# Side-chain changes in a minibinder against acylphosphatase

The starting design is a 72-residue minibinder modelled with its first strand along an exposed strand of its target, an acylphosphatase from Eubacteriales. Nothing here was measured: structures and effects on binding are all computed.

Target sequence: MSFDGIRRMEEGKPEIVRKQYTFTGRVQGVGFRYSAQYLAQGLGVTGWVKNEWNGTVIMEAQGEKEQLDRLVQLLRKRSFIRIDYVAELTVPVQSELGFHVR

Starting binder sequence: MPYVELSLYFNSERHTRAELEARAEAQRRALEAASGLPVRAPVIPLELIASPAGQREVERQYREFERRQAAQ

Co-folded model of the target and the binder:
């Protein structure tokens, strides 16, 4: 038995948070929503993403804070996506399965 | 004291901080009115997302917000 195992158990699970994002830039018509879905599945992030009529993309994403930040980081680096501005609002968590394109 | 958290990230190659601070202030006030709670709205270079430097800057701006709130 090791002390590391006990410490890992007591560190527990990272906090789950939910954020609403509004992405502005060249974010529509560039595969943004499908990239978000693909990346979210690999990161264990649930939620949804949709295009808005004003040319922005809205995303609600739930998971560990680090994985949410990683999702945005990876989206920023995708070819043809250019993110100019992101508004990120913390919102209440929800019971949800999967990550859906809307 | 509870706060509503709104974070604003900008591509520093395309926008200045000043441009986003005005937008941030407008959004902060609207959310305060709607929620009845104070709103923190750090404005961060997007290139710093998911980095220790970005986290330190968010915390610095939180402390500045709290100092201004305490001075009122």
């Amino acid at each position: 038995m090791s002390f590391d195992g006990i410490r890992r158990m007591e560190e527990g699970k990272p906090e789950i948070v939910r954020k609403q994002y509004t992405f502005t830039g060249r974010v529509q018509g560039v595969g943004f929503r499908y990239s978000a879905q693909y990346l979210a599945q690999g990161l264990g992030v649930t939620g949804w993403v949709k295009n808005e009529w004003n040319g922005t993309v809205i995303m609600e994403a739930q998971g560990e804070k680090e994985q949410l930040d990683r999702l945005v980081q990876l989206l920023r680096k995708r070819s043809f996506i250019r993110i100019d501005y992101v508004a990120e609002l913390t919102v209440p968590v929800q019971s949800e399965l999967g990550f859906h394109v809307r | 004291m509870p706060y509503v958290e709104l974070s604003l990230y900008f591509n520093s190659e395309r926008h200045t901080r000043a441009e986003l601070e005005a937008r941030a202030e407008a959004q902060r006030r609207a959310l305060e009115a709607a929620s009845g709670l104070p709103v923190r709205a750090p404005v961060i270079p997007l290139e710093l997302i998911a980095s220790p430097a970005g986290q330190r800057e968010v915390e610095r701006q939180y402390r500045e917000f709290e100092r201004r709130q305490a001075a009122q």

Binder E5, S7, Y9 and N11 form backbone hydrogen bonds with target T90, E88, V86 and D84, respectively. Binder L8, L20, R23 and Q27 gather around target Y85, while a binder loop carrying L46, I49 and A50 lies against the target helix bearing D69, V72, Q73 and R76. Each candidate is made by changing the best binder so far, called the parent, and is compared with it.

## 1. Position 50

The first candidate changes A to G at position 50 and is predicted to be the stronger binder. The alanine rested against target D69, which glycine only grazes, and binder L46 gains contact with target V86. Losing the methyl group may let the loop settle more comfortably. This candidate becomes the parent.

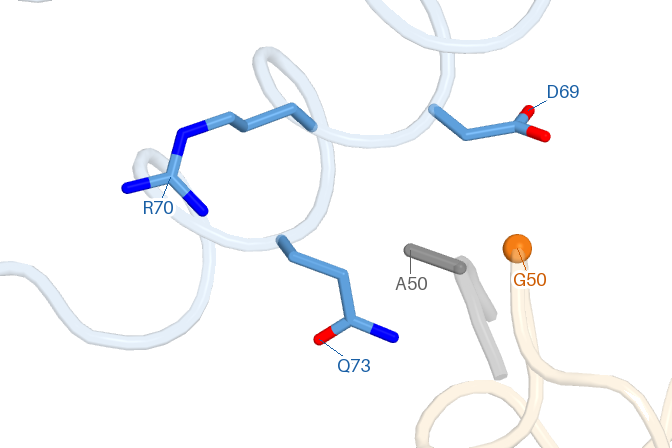
A to G at position 50 near target D69, R70 and Q73, with the old side chain gray, the new one orange and target residues blue. Here and below, any dashes link polar atoms that lie close in one sampled model; a bond that most other predictions lack is treated as absent in the text.

## 2. Position 48

With L to R at position 48, the binder loses predicted affinity. Neither side chain holds a contact with the target, but binder L46 leaves target V86, suggesting an indirect effect on the loop's shape. The parent stays.

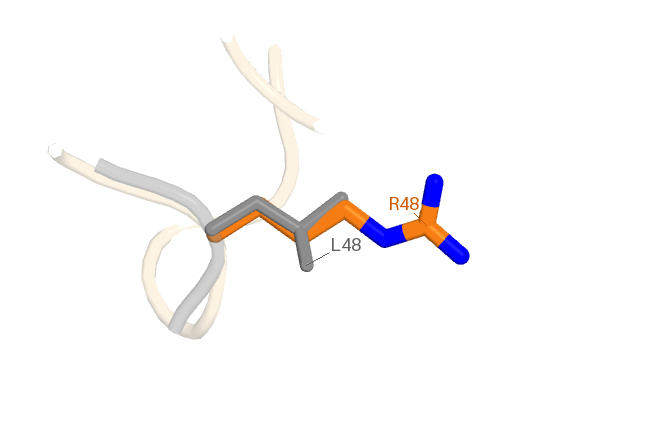
L to R at position 48, with no target residue near enough to draw.

## 3. Position 4

For V to H at position 4, the computed verdict is a severely impaired binder. Valine only brushed target L89, and the candidate cannot be placed reliably on the target. So light a contact does not explain the loss. Valine is retained.

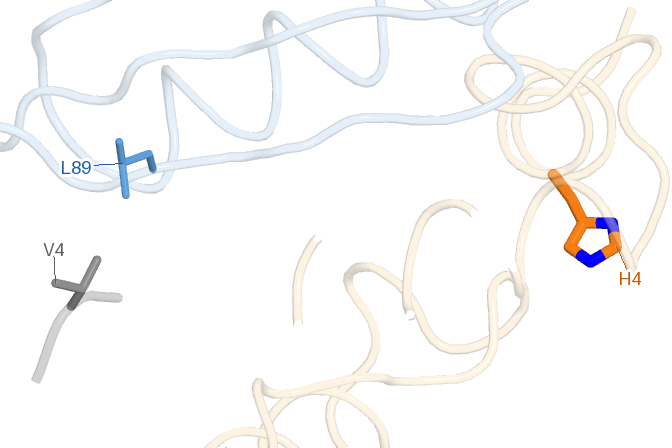
V to H at position 4 near target L89, overlaid on the parent's pose.

## 4. Positions 9 and 10

This candidate combines Y to F at position 9 with F to R at position 10, and is predicted to bind far more weakly. Position 9 keeps its contacts with target V86 and E88. Position 10 loses a light touch on target Y85; binder H15 gains target D84, and binder L46 loses target V86. Replacing a ring with a charge beside target Y85 is a plausible cause, though not isolated. Neither change is kept.

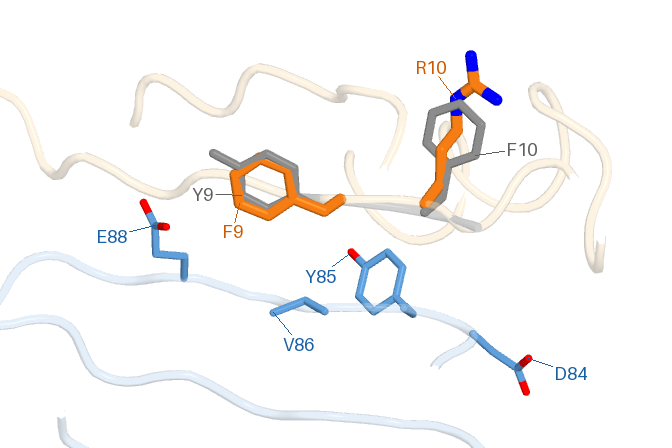
Y to F at position 9 and F to R at position 10, with target D84, Y85, V86 and E88.

## 5. Positions 5 and 7

With E to D at position 5 and S to T at position 7, the binder gains predicted affinity. The backbone bonds to target T90 and E88 persist, and binder E47 acquires a salt bridge to target R76. Threonine's branched side chain favors strands and may steady the pairing, but either change could be responsible. Both are carried forward.

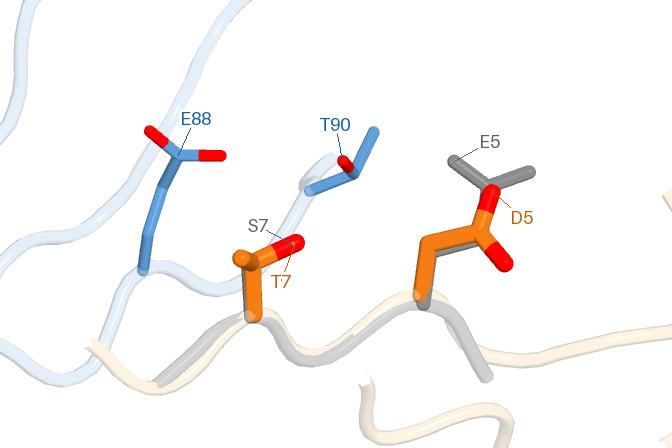
E to D at position 5 and S to T at position 7, with target E88 and T90.

## 6. Positions 5, 9 and 14

For D to P at position 5, Y to L at position 9 and R to Y at position 14, the prediction is a badly impaired binder. Proline, which has no amide hydrogen, loses the backbone bond to target T90. Leucine gives up contact with target E88, tyrosine forfeits the salt bridge to target D84, and binder L6 leaves target L89. Any of these losses could matter, and the parent stands.

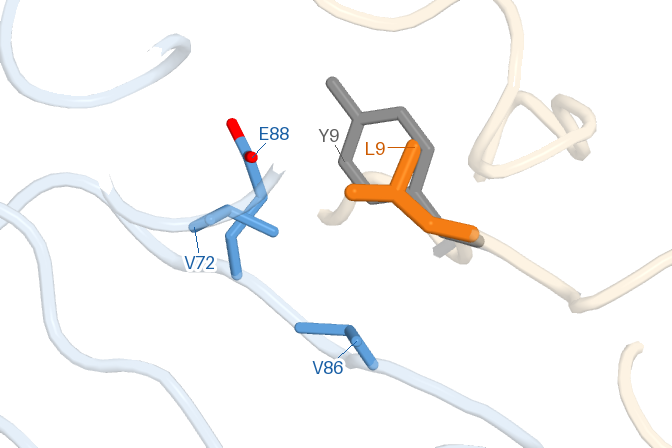
Y to L at position 9, with target V72, V86 and E88.

## 7. Position 27

Changing Q to I at position 27 gives a candidate predicted to be neither stronger nor weaker. In the parent, this helix glutamine only skims target A87, and isoleucine makes no lasting contact. The binder E47 bridge to target R76 and the binder I49 contact with target D69 lapse without evident cost. The change is not adopted.

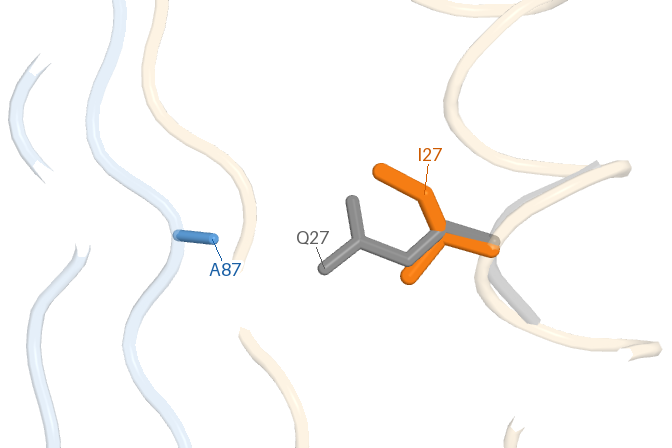
Q to I at position 27, with target A87.

## 8. Positions 15, 20 and 55

With H to K at position 15, L to G at position 20 and Q to S at position 55, predicted affinity falls steeply. In the parent, the histidine lies against target D84, the leucine against target Y85, and the glutamine hydrogen-bonds to target K65. The candidate has no dependable pose, so the loss cannot be traced to any one of these. All three changes are dropped.

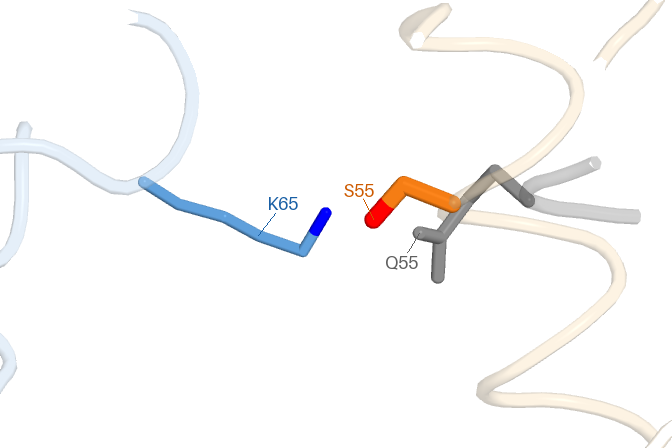
Q to S at position 55 near target K65, overlaid on the parent's pose.

## 9. Positions 5, 19 and 47

For D to R at position 5, E to I at position 19 and E to K at position 47, the modelled verdict is a greatly impaired binder. The pose shifts, with position 5 pairing to target E88 instead of T90, and binder L6, T7 and L20 losing their packing. Lysine cannot keep the bridge to the likewise positive target R76, while position 19 stays off the target. The altered strand pairing probably contributes. The parent is kept.

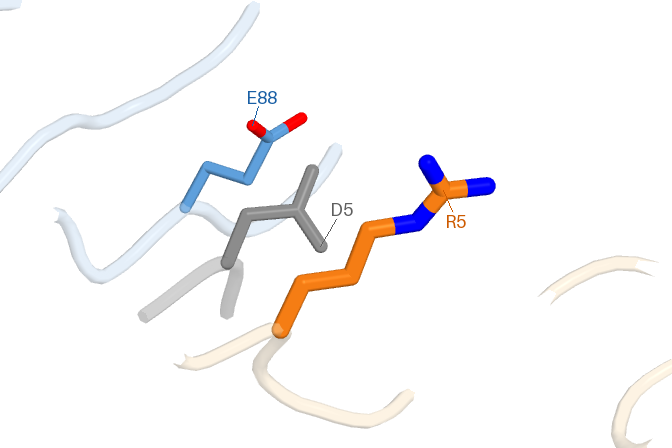
D to R at position 5 near target E88, with the parent overlaid on the new pose.

## 10. Positions 5 and 50

Built with D to F at position 5 and G to K at position 50, this candidate is predicted to be much the weaker binder. Position 5 keeps its backbone bond to target T90. Lysine reaches target V72 and forms salt bridges with target D69 and E88, but binder T7, E47 and I49 lose contacts with target E88, R76 and D69, respectively. A long side chain may crowd this site despite its complementary charge. The candidate is set aside.

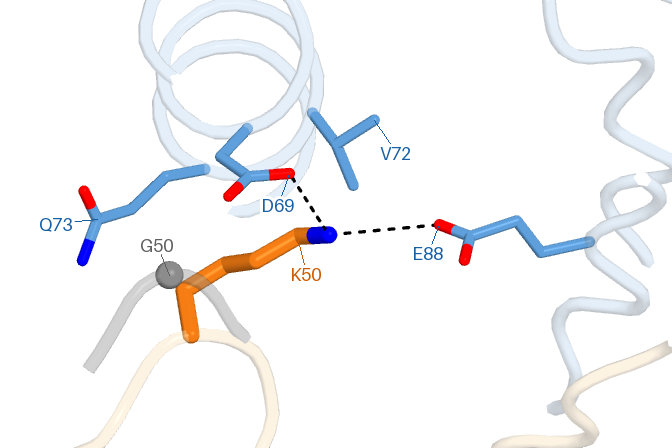
G to K at position 50, with target D69, V72, Q73 and E88.

## 11. Positions 19, 23 and 50

With E to M at position 19, R to K at position 23 and G to R at position 50, the binder loses much of its predicted affinity. No trustworthy pose emerges. In the parent, binder E19 is off the target and binder R23 leans on target Y85. Crowding at position 50 would fit the alanine and lysine results, although the other changes may contribute. None is retained.

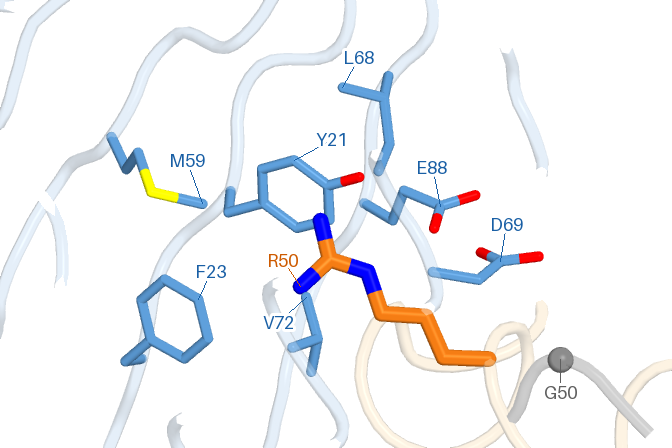
G to R at position 50, overlaid on the parent's pose among target residues including L68, D69, V72 and E88.

## 12. Position 49

For I to P at position 49, the computed result is a severely impaired binder. Isoleucine nestled against target D69 and V72, with a backbone hydrogen bond to target Q73. Proline merely brushes that glutamine, and binder L20 loses target Y85. Its rigid ring and missing amide hydrogen likely spoil both packing and bonding. Isoleucine stays.

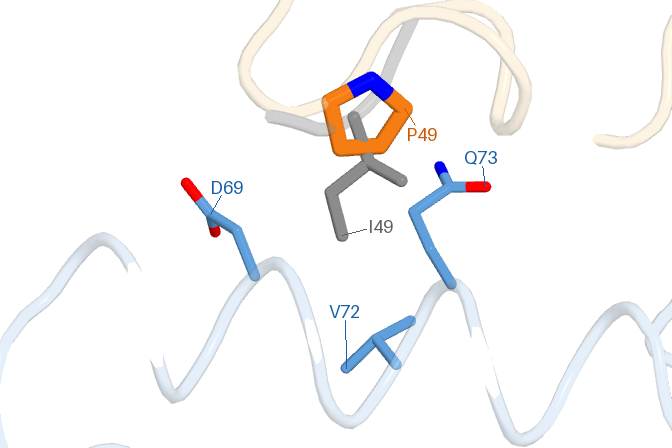
I to P at position 49, with target D69, V72 and Q73.

## 13. Position 6

The candidate with L to K at position 6 is predicted to bind far more weakly. Leucine covered target A87 and L89, whereas lysine leaves the binder without a reliable placement. This nonpolar patch presumably offers nothing to offset burying a charge. The parent is unchanged.

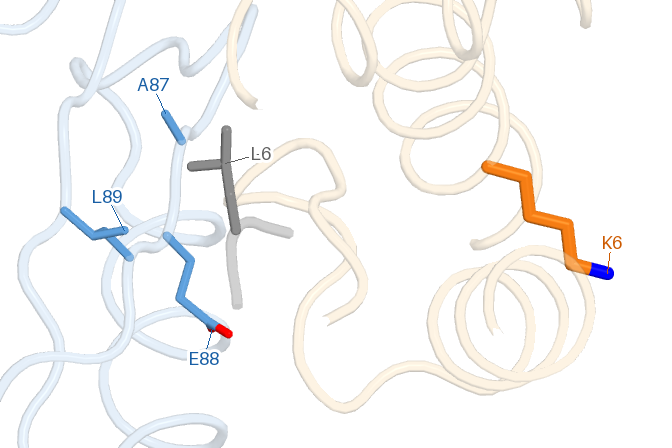
L to K at position 6 near target A87, E88 and L89, overlaid on the parent's pose.

## 14. Positions 6 and 47

With L to M at position 6 and E to W at position 47, the binder loses predicted affinity. Methionine trades leucine's packing against target A87 and L89 for glancing contacts, and tryptophan only grazes target R76, the former salt-bridge partner. Looser packing, the lost charge pair or both may be responsible. Neither change is kept.

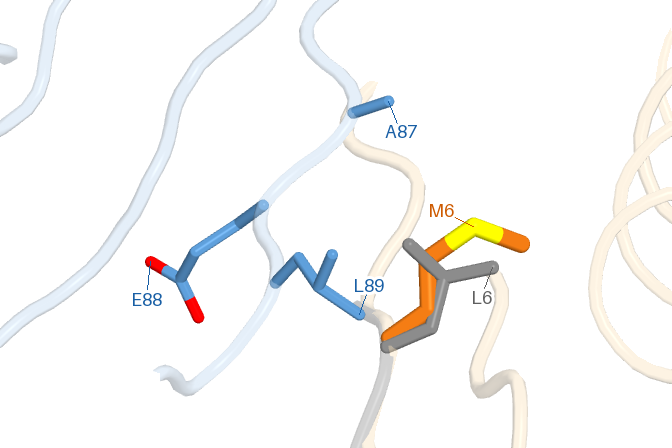
L to M at position 6, with target A87, E88 and L89.

## 15. Positions 5, 20 and 40

For D to F at position 5, L to G at position 20 and R to F at position 40, the prediction is an improved binder. Binder F5 keeps the backbone bond to target T90 and adds packing against target D4. Glycine scarcely reaches target Y85, position 40 remains off the target, and binder T7 loses its packing against target E88.

These contacts do not clearly explain the gain. The result does suggest that glycine at 20 and phenylalanine at 5 were not alone responsible for the losses in candidates 8 and 10. All three changes pass into the new parent.

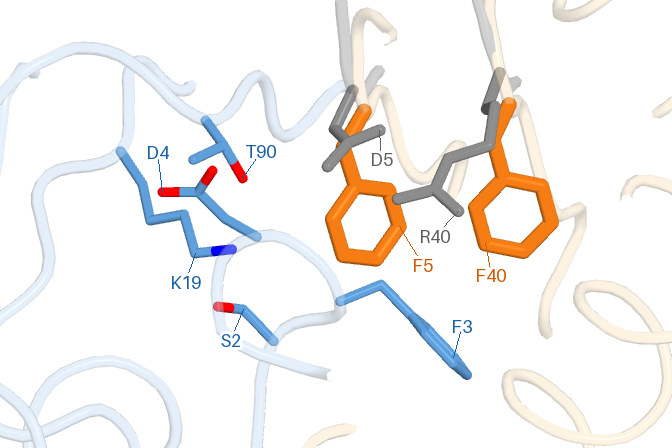
D to F at position 5 and R to F at position 40, with target S2, F3, D4, K19 and T90.

## 16. Positions 10 and 20

This candidate takes F to L at position 10 and G to S at position 20, and is predicted to be far weaker. Leucine still meets target Y85, while serine makes no stable contact. Binder H15 loses target D84 and binder R23 loses a hydrogen bond to target T24, although binder T7 and R14 gain packing. As in candidate 4, removing the ring at position 10 may unsettle its neighbors. The parent stays.

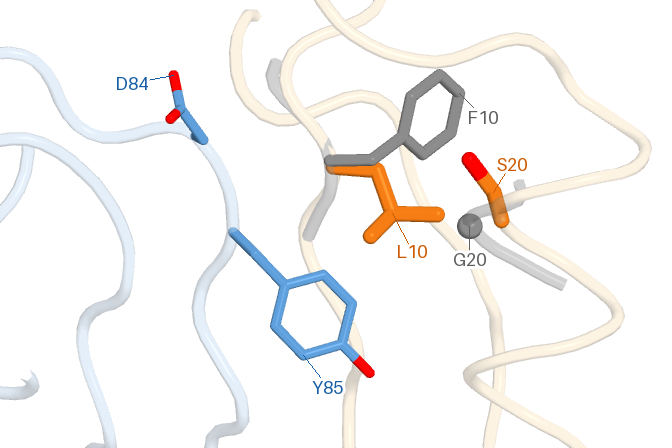
F to L at position 10 and G to S at position 20, with target D84 and Y85.

## 17. Positions 5, 49 and 64

With F to D at position 5, I to M at position 49 and E to R at position 64, the binder keeps its predicted affinity. Aspartate loses target D4 but stays paired with target T90. Methionine reproduces isoleucine's contacts, suggesting that another nonpolar chain can serve here. Position 64 remains off the target, and binder L46 gains a backbone hydrogen bond to target Q73. The parent is retained.

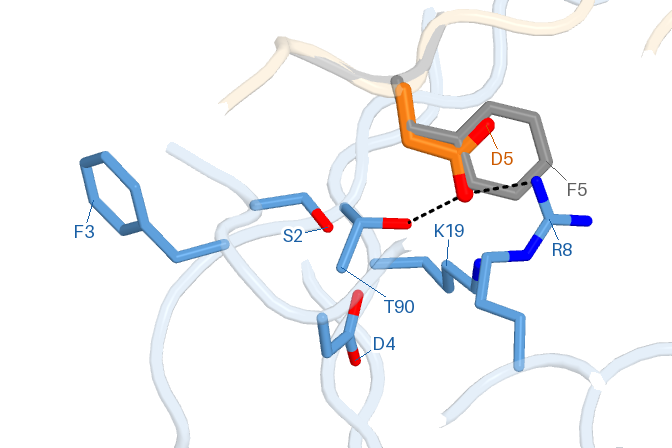
F to D at position 5, with target residues including F3, D4 and T90.

## 18. Positions 4 and 5

For V to I at position 4 and F to D at position 5, the computed verdict is an equivalent binder. Where valine only brushed target L89, isoleucine rests against target F3. Position 5 again loses target D4 while holding its backbone bond. The effects may cancel, or both may be small. Neither change is adopted.

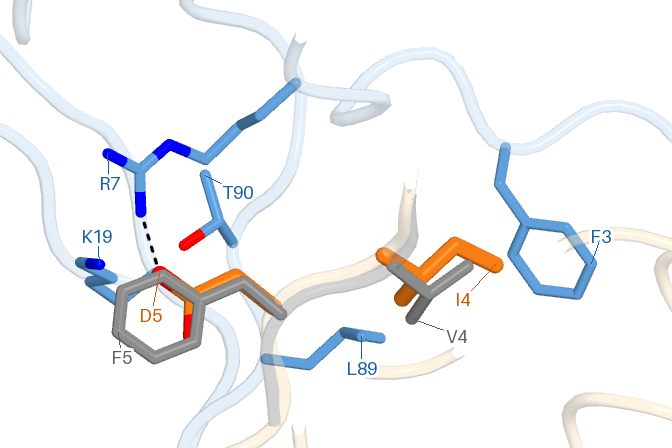
V to I at position 4 and F to D at position 5 near target F3, L89 and T90, with the parent overlaid on the new pose.

## 19. Position 55

Changing Q to S at position 55 yields a binder predicted to be neither stronger nor weaker. In this parent, glutamine hardly reaches target K65, so the shorter serine has little to lose. This argues against it being the main cause of the loss in candidate 8, although that parent differed. Glutamine is kept.

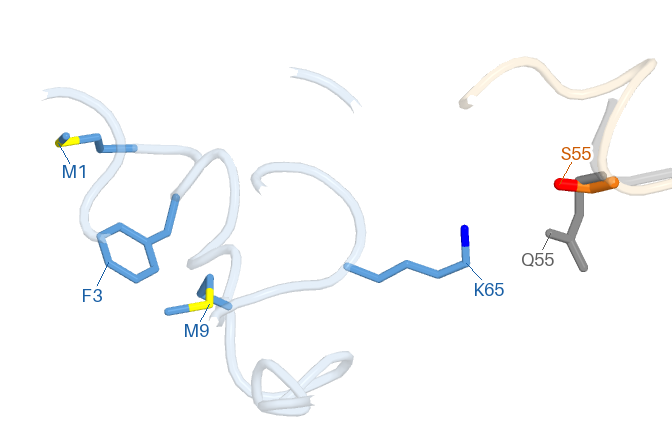
Q to S at position 55, with target M1, F3, M9 and K65.

## What the target asks of a binder

The best design overall is candidate 15, which has a confidently modelled interface and is predicted to bind far better than the start. It differs from the start in carrying F5, T7, G20, F40 and G50.

Final binder sequence: MPYVFLTLYFNSERHTRAEGEARAEAQRRALEAASGLPVFAPVIPLELIGSPAGQREVERQYREFERRQAAQ

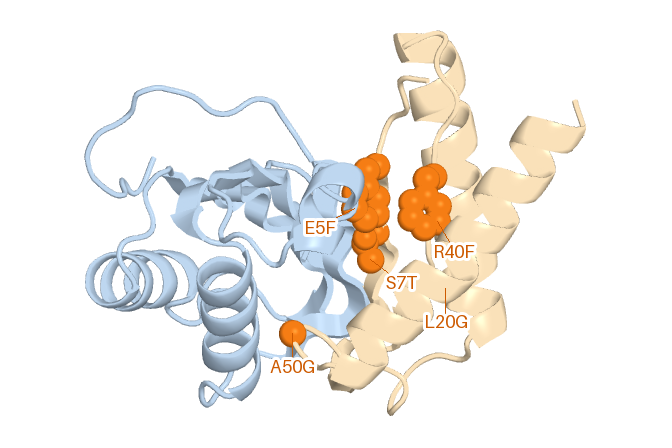
The final complex, with the target pale blue, the binder pale orange and side chains that differ from the start as orange spheres.

The predictions favor unbroken backbone pairing of binder positions 5, 7, 9 and 11 with target T90, E88, V86 and D84. Position 5 accepts either aspartate or phenylalanine, whereas position 6 does best with leucine over target A87 and L89. Around target D84 and Y85, the favored design keeps nonpolar L8, aromatic F10, and the polar or positive R14, H15 and R23, although none of these binder residues was varied alone.

Against the target helix, the predictions favor leucine at binder position 46, a nonpolar chain such as isoleucine or methionine at 49, and glycine at 50. They disfavor histidine at 4, lysine at 6, arginine at 48 and proline at 49. On the less direct evidence of combined changes, they also argue against proline or arginine at 5, losing the ring at 10, and long positive side chains at 50, even where these add salt bridges.